User: What surface does this antibody Fv cover on its target, an HTH cro/C1-type domain-containing protein?

Advisor: A mostly helical patch with adjoining loops, mixing charged, polar and hydrophobic side chains. Every structure and binding outcome here is computed, not measured.

User: These are the sequences.

Target: MIVENDLKSYRDKEGITQEKLAAEVGVSRQTINAIETRKYNPSLELALSLANWFNTSVEDLFWIYNNG

Starting heavy and light chains: VH: QVQLQQSGAEVMKPGASVKISCKGTGYDFTDFDIEWVKQRPGHGLERIGEINPETGDTNYNEKFRGKATFTADKSSKTAYMQLSSLTSEDSAVYYCARLKDKGPYPDYWGQGTSVTVSS VL: DVLMTQTPLSLPVSLGDQASISCRSSQSLVNFLGINMLEWYLQKPGQSPKLLIYKASNRASGVPDRFSGSGSGTDFTLKISRVEAEDLGVYYCFQLYHDPSTFGGGTKLEIK

The two are predicted to dock like this:
């Protein structure tokens, strides 16, 4: 089951590259891209780290169902 | 077993271009970015940049922008680096390396390709 | 660009000695999570570089526990508790936090 996300939108708002975000949370740029393209579910630790980076809740950034 | 096989040594004249290949076997080629590194005697190692072979997206060290061009061919599982307008400063050993999926680190390296630019 | 300064440039040792290599960066390598984005590589003669240590202190797979990395911020150290012949070569530190990522100048470990 693939976790849905708004990671690209949040990253675009901050004006940072996948490479910069990856460095800040200690993963590869490939990992960030795989999350953004829904090829990979982040670990809980990584999801929380990303939410903290953007100063948002994990539920605003990641979800399983989007009922609108 | 993971292997990165690079093309052979090149002897080139100033002003020419060269294209170095890096074929990845033993793994899913498009799942890992390929990094390129330059090594000159006495200058250590310099990162040139990387390519995502799935998307073709590239990221170049600004020092090498306009000097190096990366491409990748999914069907042949091969990444390429072209160096243009060669000078003696471009004489070096060039490595390709696979970036680790779960970390930002190269885990497998090619054997290196020597480029010699002679006047 | 972030300057990575290694000392010493050459480190002659006898087999079985402890070896210590220093790396200093011109800027902090600590990321948002408090992780030091610093690596150590060994390049043996005629071979490509191989990763030894990532995130300043974590050994890569297959690296013997006689290798240890330490340090934080701008000052980092690689130690080899008992040098073996297979450890000879050039050691590089590498930062991957600041763009562009940069290598140190290298430290040659050799038999005296």
């Amino acid at each position: 089951m693939i976790v849905e996300n708004d990671l690209k939108s949040y990253r675009d708002k901050e004006g940072i590259t996948q490479e910069k975000l990856a460095a800040e949370v200690g993963v590869s740029r490939q990992t960030i891209n795989a999350i953004e393209t829904r090829k990979y579910n982040p670990s809980l630790e990584l999801a929380l780290s990303l939410a903290n980076w953007f100063n948002t809740s994990v539920e605003d950034l990641f979800w399983i169902y989007n009922n609108g | 077993q993971v292997q990165l096989q690079q093309s052979g040594a090149e002897v080139m004249k100033p002003g020419a271009s060269v294209k170095i290949s890096c074929k990845g076997t033993g793994y899913d080629f498009t799942d890992f970015d390929i990094e390129w590194v330059k090594q000159r005697p006495g200058h250590g190692l310099e990162r040139i940049g990387e390519i995502n072979p799935e998307t073709g997206d590239t990221n170049y060290n600004e020092k090498f922008r306009g000097k190096a061009t990366f491409t990748a061919d999914k069907s042949s599982k091969t990444a390429y680096m072209q160096l243009s307008s060669l000078t003696s400063e471009d004489s070096a050993v060039y490595y390709c390396a696979r970036l680790k999926d779960k970390g930002p680190y190269p885990d497998y390296w090619g054997q290196g390709t020597s480029v010699t630019v002679s006047s | 660009d972030v300057l990575m300064t290694q000392t010493p440039l050459s480190l002659p040792v006898s087999l079985g000695d402890q070896a210590s290599i220093s790396c200093r960066s011109s800027q902090s390598l600590v990321n948002f999570l408090g992780i030091n984005m610093l690596e150590w590589y060994l390049q043996k003669p005629g071979q490509s570089p191989k990763l030894l240590i990532y995130k300043a202190s974590n050994r890569a797979s297959g690296v013997p526990d006689r290798f240890s990395g330490s340090g934080s911020g701008t000052d980092f150290t690689l130690k080899i508790s008992r040098v073996e012949a297979e450890d000879l070569g050039v050691y590089y530190c590498f930062q991957l936090y600041h763009d562009p990522s940069t290598f140190g100048g290298g430290t040659k470990l050799e038999i005296k």

Numbering runs sequentially along each chain, not by an antibody scheme. Each step edits the incumbent, the best design so far. Does heavy N52G make binding tighter or looser?

Advisor: Neither; it is predicted to bind about as well. This CDR-H2 asparagine only grazes target R29 and N33, and glycine still grazes R29, so there seems little to lose. The starting design remains the incumbent.

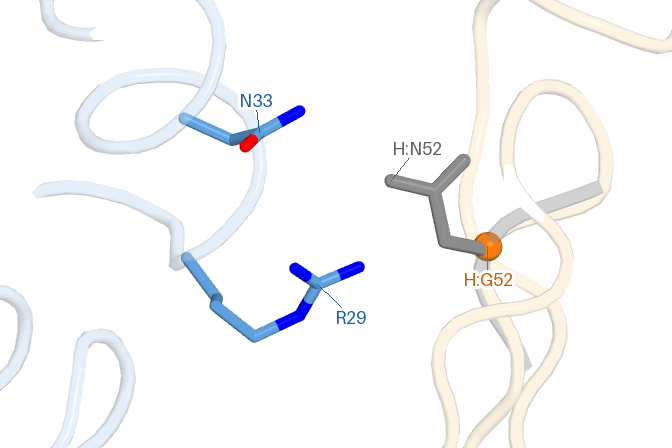
Heavy N52G beside target R29 and N33, with the old side chain gray, the new one orange and target residues blue. Dashes in these pictures mark polar contacts in a single prediction; only those that persist from model to model count as bonds in the text.

User: Do heavy D31Q, heavy D33S and light N31K together favour or disfavour binding?

Advisor: They strongly disfavour predicted binding and are dropped. In CDR-H1, heavy D31 only brushes target Q30, but heavy D33 forms a salt bridge with target R29, which serine cannot replace. In CDR-L1, light N31 hydrogen-bonds to the backbone of target A23 and E24, a job that may not suit a long lysine. The variant has no reliable pose, and no single edit can be blamed.

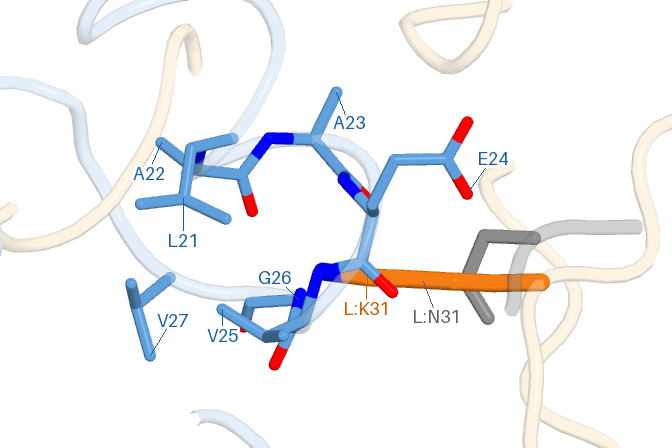
Light N31K overlaid on the incumbent's pose, beside target L21 through V27.

User: Does heavy D101Y compromise recognition of the target?

Advisor: No, predicted recognition is essentially unaffected. This CDR-H3 residue hydrogen-bonds to target S28 and T31 through its backbone, which tyrosine preserves. The ring adds packing on target Q30 and A34, while heavy K102 gains packing on target Y40 and light K55 on target G26. These extra contacts bring no clear benefit, so the incumbent stays.

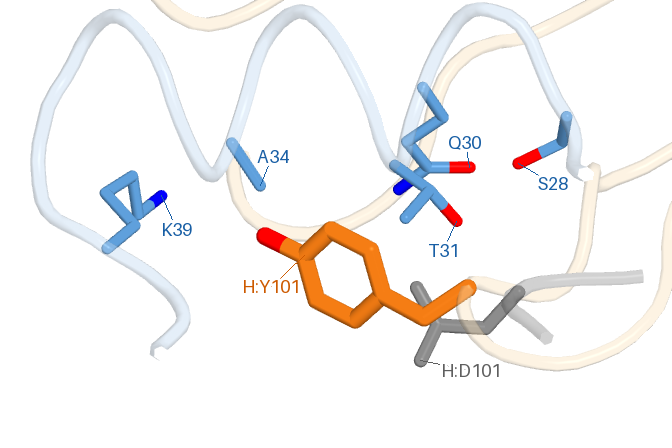
Heavy D101Y with target S28, Q30, T31 and A34.

User: Is binding tighter or looser with heavy E50T and light N31D?

Advisor: Far looser, by prediction, with no dependable pose, so neither is kept. Threonine removes a CDR-H2 acid lying near the like-charged target E19. Aspartate, though, lacks the amide donor with which light N31 can bond to backbone carbonyls, and sets a negative charge beside target E24. That is a plausible cause, but the edits are not separated.

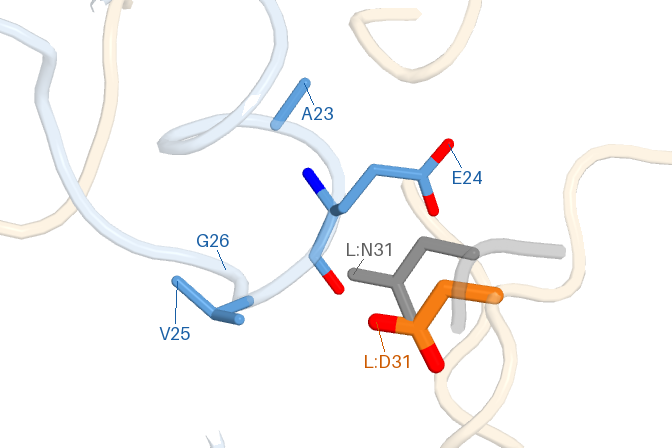
Light N31D overlaid on the incumbent's pose, beside target A23 through G26.

User: Comment on whether heavy L99D with light F32L favours binding.

Advisor: The pair is predicted to disfavour it greatly and is discarded. Light F32, in CDR-L1, hydrogen-bonds to target E24 through its backbone and packs against target E24, N52 and W53. Leucine offers less surface for that packing. Heavy L99, in CDR-H3, scarcely reaches target Q30, though a charge there might disturb the loop. No convincing pose emerges to distinguish these explanations.

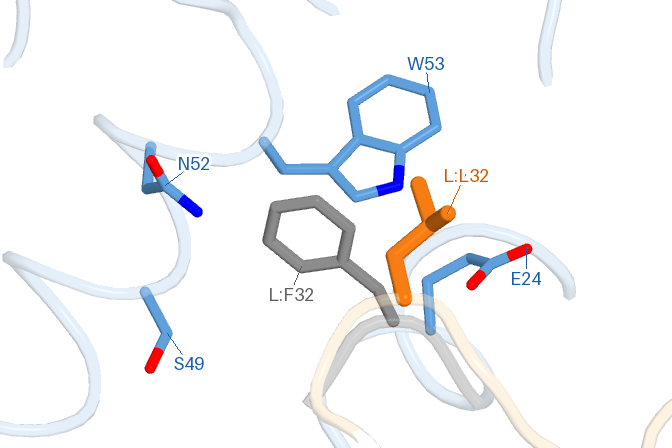
Light F32L with target E24, S49, N52 and W53.

User: Do heavy K102F, light D99S and light S101Y compromise recognition?

Advisor: No, predicted recognition improves, and this becomes the incumbent. In CDR-H3, heavy K102 only skims target T31, whereas phenylalanine packs on target Y40. In CDR-L3, light D99S removes a negative charge near target E19, and light Y101 packs against E19 where serine had no steady contact. Less repulsion and more packing both make sense, though their shares are unknown.

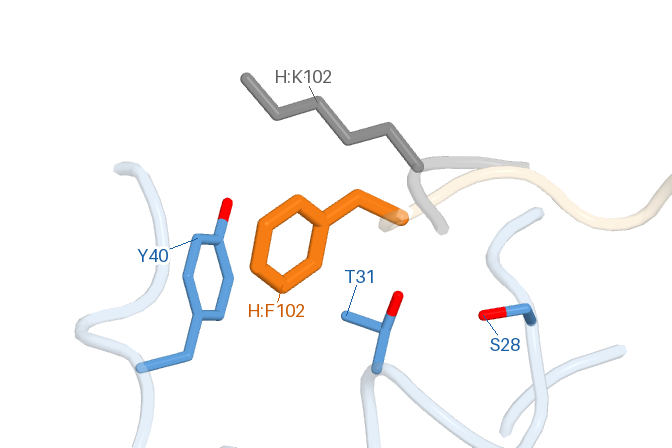
Heavy K102F with target S28, T31 and Y40.

User: Do heavy D33H, light S99K and light Y101R tighten or loosen binding?

Advisor: They loosen it greatly in the prediction, leaving no trustworthy pose, and are dropped. Two positive charges near target E19 might seem attractive, but they replace a small serine and the packing ring of light Y101. Histidine also gives up the charge pairing of heavy D33 with target R29. Any of these could be responsible.

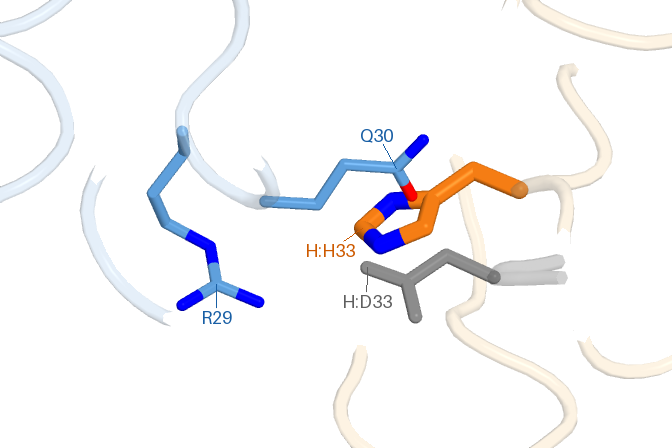
Heavy D33H with target R29 and Q30.

User: Do heavy K100R and light Y97H favour or disfavour binding?

Advisor: They heavily disfavour modelled binding, so the incumbent stands. Heavy K100, in CDR-H3, hardly meets target Q30, and arginine keeps its charge. Light Y97, in CDR-L3, packs on target A23 and E24 and hydrogen-bonds to E24. The shorter histidine may not reach as well, making it the likelier culprit, but there is no reliable pose to check.

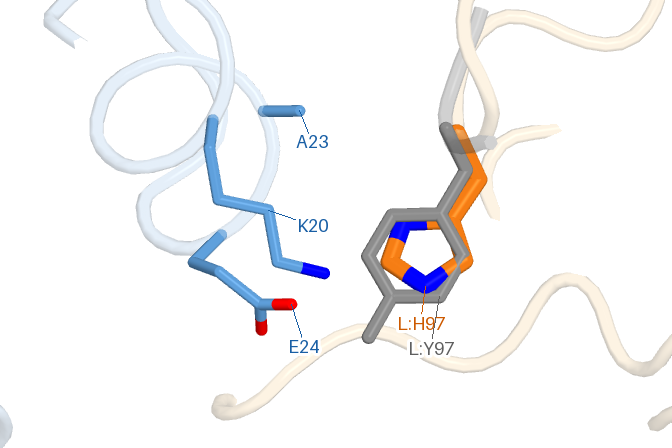
Light Y97H with target K20, A23 and E24.

User: Does light Y101F compromise recognition?

Advisor: No, predicted recognition is about the same. Phenylalanine packs on target E19 as tyrosine does, and heavy R47 gains a salt bridge to E19. The hydroxyl appears dispensable in this setting, but with no clear gain, tyrosine stays.

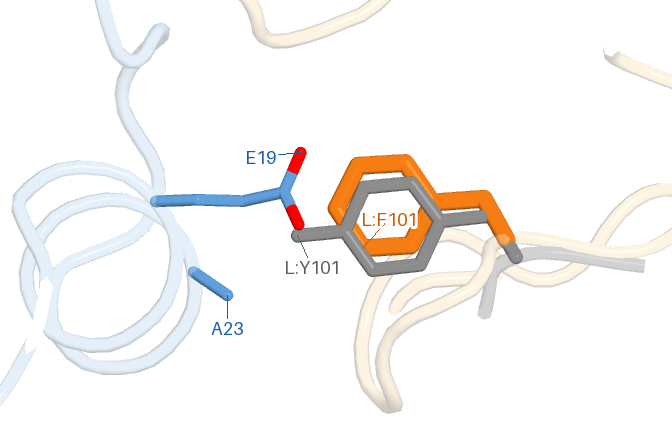
Light Y101F with target E19 and A23.

User: Is binding tighter or looser with light L33S, I35V and L96M?

Advisor: Looser, as predicted, and none is kept. Light L33, in CDR-L1, packs on target V25 and S49; serine trades that for hydrogen bonds to the backbone of target E24. Neither residue at light 35 makes steady contact, and both at light 96 just brush target A23. Lost hydrophobic packing is the most visible explanation, although it is not isolated.

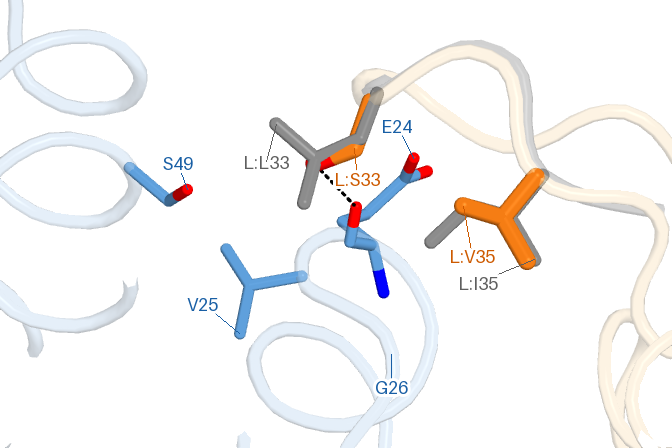
Light L33S and I35V with target E24, V25, G26 and S49.

User: Comment on whether heavy F102Y with light I35Q favours binding.

Advisor: The pair favours predicted binding and forms the new incumbent. The contacts do not explain this well. Heavy F102 packs on target Y40, while tyrosine here only grazes T31 and Y40. Light Q35, in CDR-L1, comes just within reach of target V25 and G26, and light K55 in CDR-L2 gains packing on G26. Neither edit can take the credit alone.

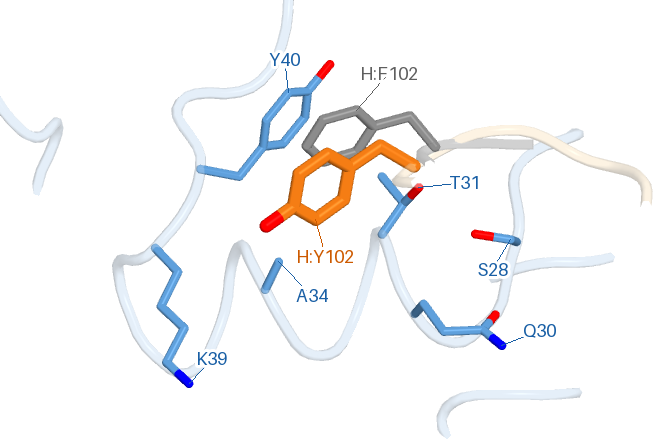
Heavy F102Y with target Q30, T31, A34 and Y40.

User: Do heavy L99A, light F32N and light Y101F compromise recognition?

Advisor: Yes, predicted recognition suffers, so they are dropped. Light N32 keeps the backbone bonds to target E24 and packs on E24 and W53, but loses the ring's contact with target N52. Heavy A99 grazes target Q30 as leucine does, and light F101 still packs on target E19. Since light Y101F alone is neutral in an earlier incumbent, suspicion falls on the other two, especially the lost ring.

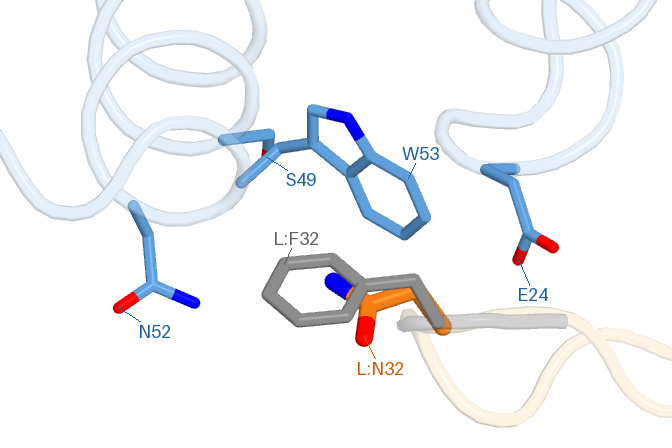
Light F32N with target E24, S49, N52 and W53.

User: Do light L33Y and S99N make binding tighter or looser?

Advisor: Looser in the model, and the incumbent stays. Light Y33 retains packing on target V25 and S49 and adds hydrogen bonds to target N52 and the S49 backbone. Light S99 by now hydrogen-bonds to target E19, as does asparagine. However, light F32 loses its packing on target N52, so the larger tyrosine may be crowding its neighbour.

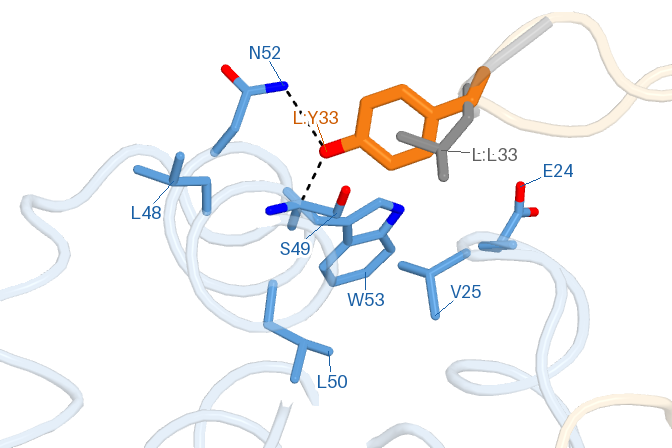
Light L33Y with target V25, S49, N52 and W53.

User: Does heavy L99P favour or disfavour binding?

Advisor: It favours predicted binding and joins the incumbent. Proline, like leucine, makes only glancing contact with target Q30, so direct contacts do not account for the gain. Its ring restricts the backbone and may hold CDR-H3 in a useful shape, but that is an inference.

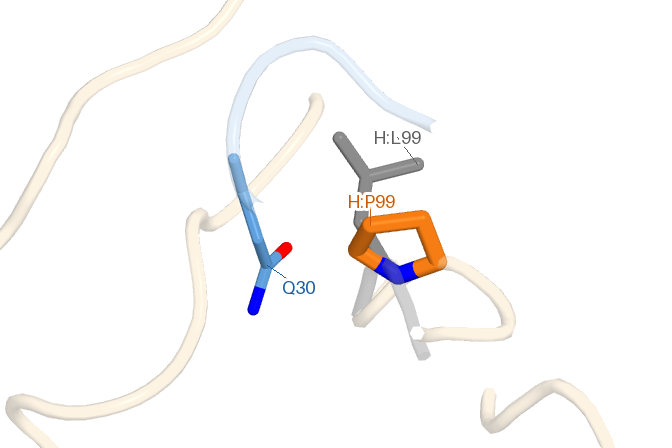
Heavy L99P near target Q30.

User: Do light F32L and Y101T compromise recognition?

Advisor: Yes, severely, according to the prediction, and both are discarded. Light L32 still packs on target E24 and W53, but loses target N52 and the backbone-to-backbone bond with E24. Light Y101 now both packs on and hydrogen-bonds to target E19, while threonine makes no steady contact. Both smaller side chains give up contacts, so both may contribute.

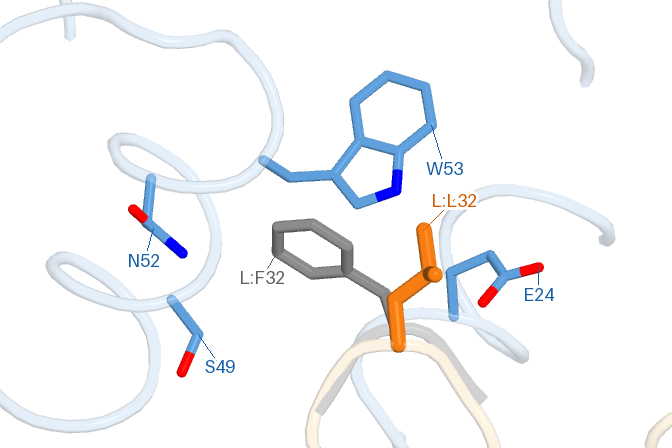
Light F32L with target E24, S49, N52 and W53.

User: Is binding tighter or looser with heavy N52D, Y102F and P104E?

Advisor: Neither; it is expected to be about equal, so the incumbent holds. Heavy Y102 now packs on target Q30, T31, A34 and Y40, and phenylalanine keeps only the latter two. Heavy D52 grazes target N33. Heavy E104, replacing a CDR-H3 proline with no steady contact, brushes target S28 and T31, and the heavy G103 backbone gains a hydrogen bond to T31. Small losses and gains may cancel.

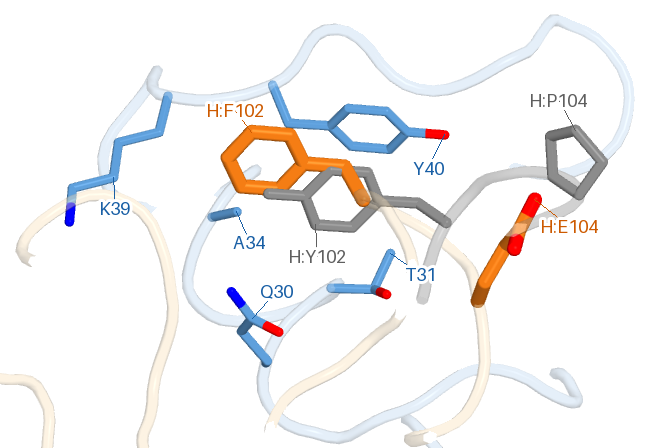
Heavy Y102F and P104E with target Q30, T31, A34 and Y40.

User: Comment on whether light N31H with light S99N favours binding.

Advisor: The pair sharply disfavours predicted binding, gives no dependable pose and is dropped. Light N99 keeps the bond to target E19 when paired with light L33Y, which points more toward light N31H. A bulkier ring may not fit where asparagine bonds to the backbone of target A23 and E24, though this edit is not tested alone.

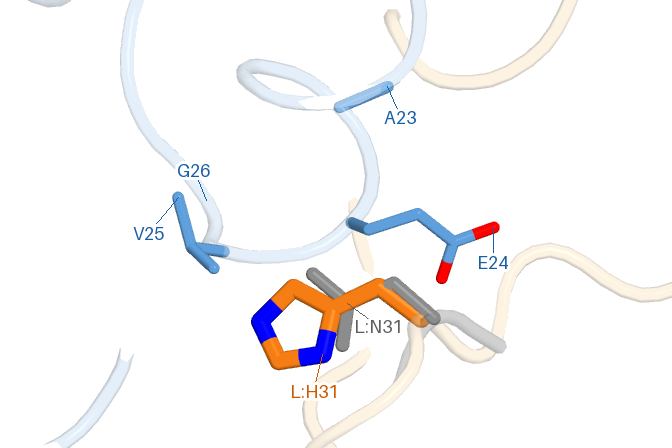
Light N31H with target A23 through G26.

User: Does heavy Y102R compromise recognition?

Advisor: No, predicted recognition hardly changes. Arginine packs on target T31 and Y40 but gives up Q30 and A34. Its long chain and flat guanidinium group may stand in for a ring. Without a clear gain, tyrosine stays.

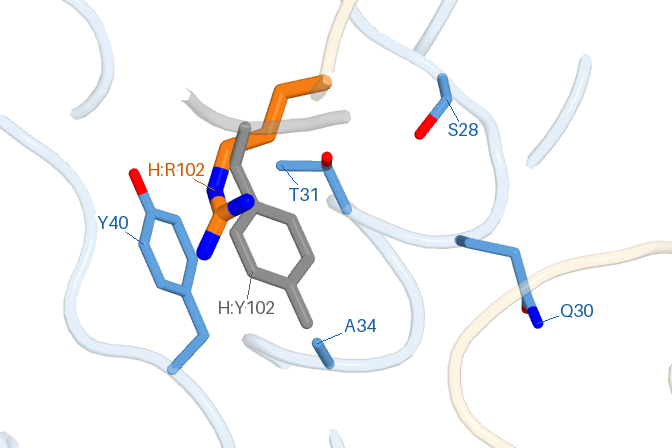
Heavy Y102R with target Q30, T31, A34 and Y40.

User: Which design is best overall?

Advisor: The incumbent carrying heavy L99P and K102Y with light I35Q, D99S and S101Y. It is predicted to bind far better than the start, with a confidently modelled interface.

Final sequences: VH: QVQLQQSGAEVMKPGASVKISCKGTGYDFTDFDIEWVKQRPGHGLERIGEINPETGDTNYNEKFRGKATFTADKSSKTAYMQLSSLTSEDSAVYYCARPKDYGPYPDYWGQGTSVTVSS VL: DVLMTQTPLSLPVSLGDQASISCRSSQSLVNFLGQNMLEWYLQKPGQSPKLLIYKASNRASGVPDRFSGSGSGTDFTLKISRVEAEDLGVYYCFQLYHSPYTFGGGTKLEIK

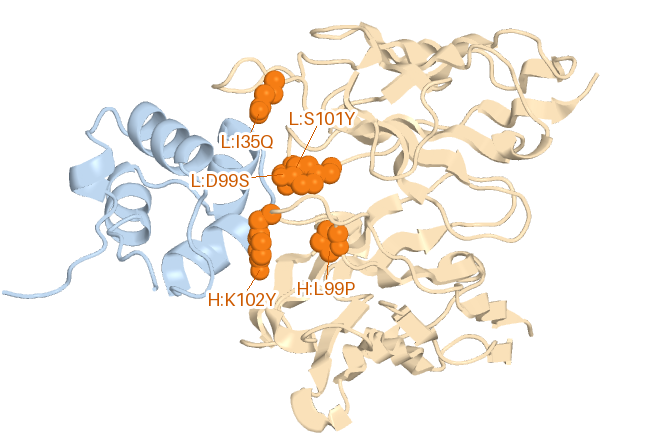
The whole final complex, with the target pale blue, the binder pale orange and side chains that differ from the start as orange spheres.

User: What does this target want from a binder?

Advisor: Around target A23 to G26, the predictions favour a close fit to backbone and side chains: a small amide at light N31, aromatic rings at light F32 and Y97, and a moderate hydrophobe at light L33, with light M37 and K55 against G26. Target E19 suits a small neutral residue at light 99 and a ring at light 101.

On the heavy side, they favour acids: D33 and E50 pair with target R29 in the final model, and E54 with target K39. Heavy F32 packs on target Q30. Heavy 102 suits a large side chain against target Y40, with tyrosine, phenylalanine and arginine all tolerated, and heavy 99 favours proline over leucine.

The predictions argue against replacing light N31, F32, L33 or Y97, removing the heavy D33 charge, or putting an acid at light 99, although that evidence comes from combined edits. They also caution against chasing extra hydrogen bonds at the expense of existing packing.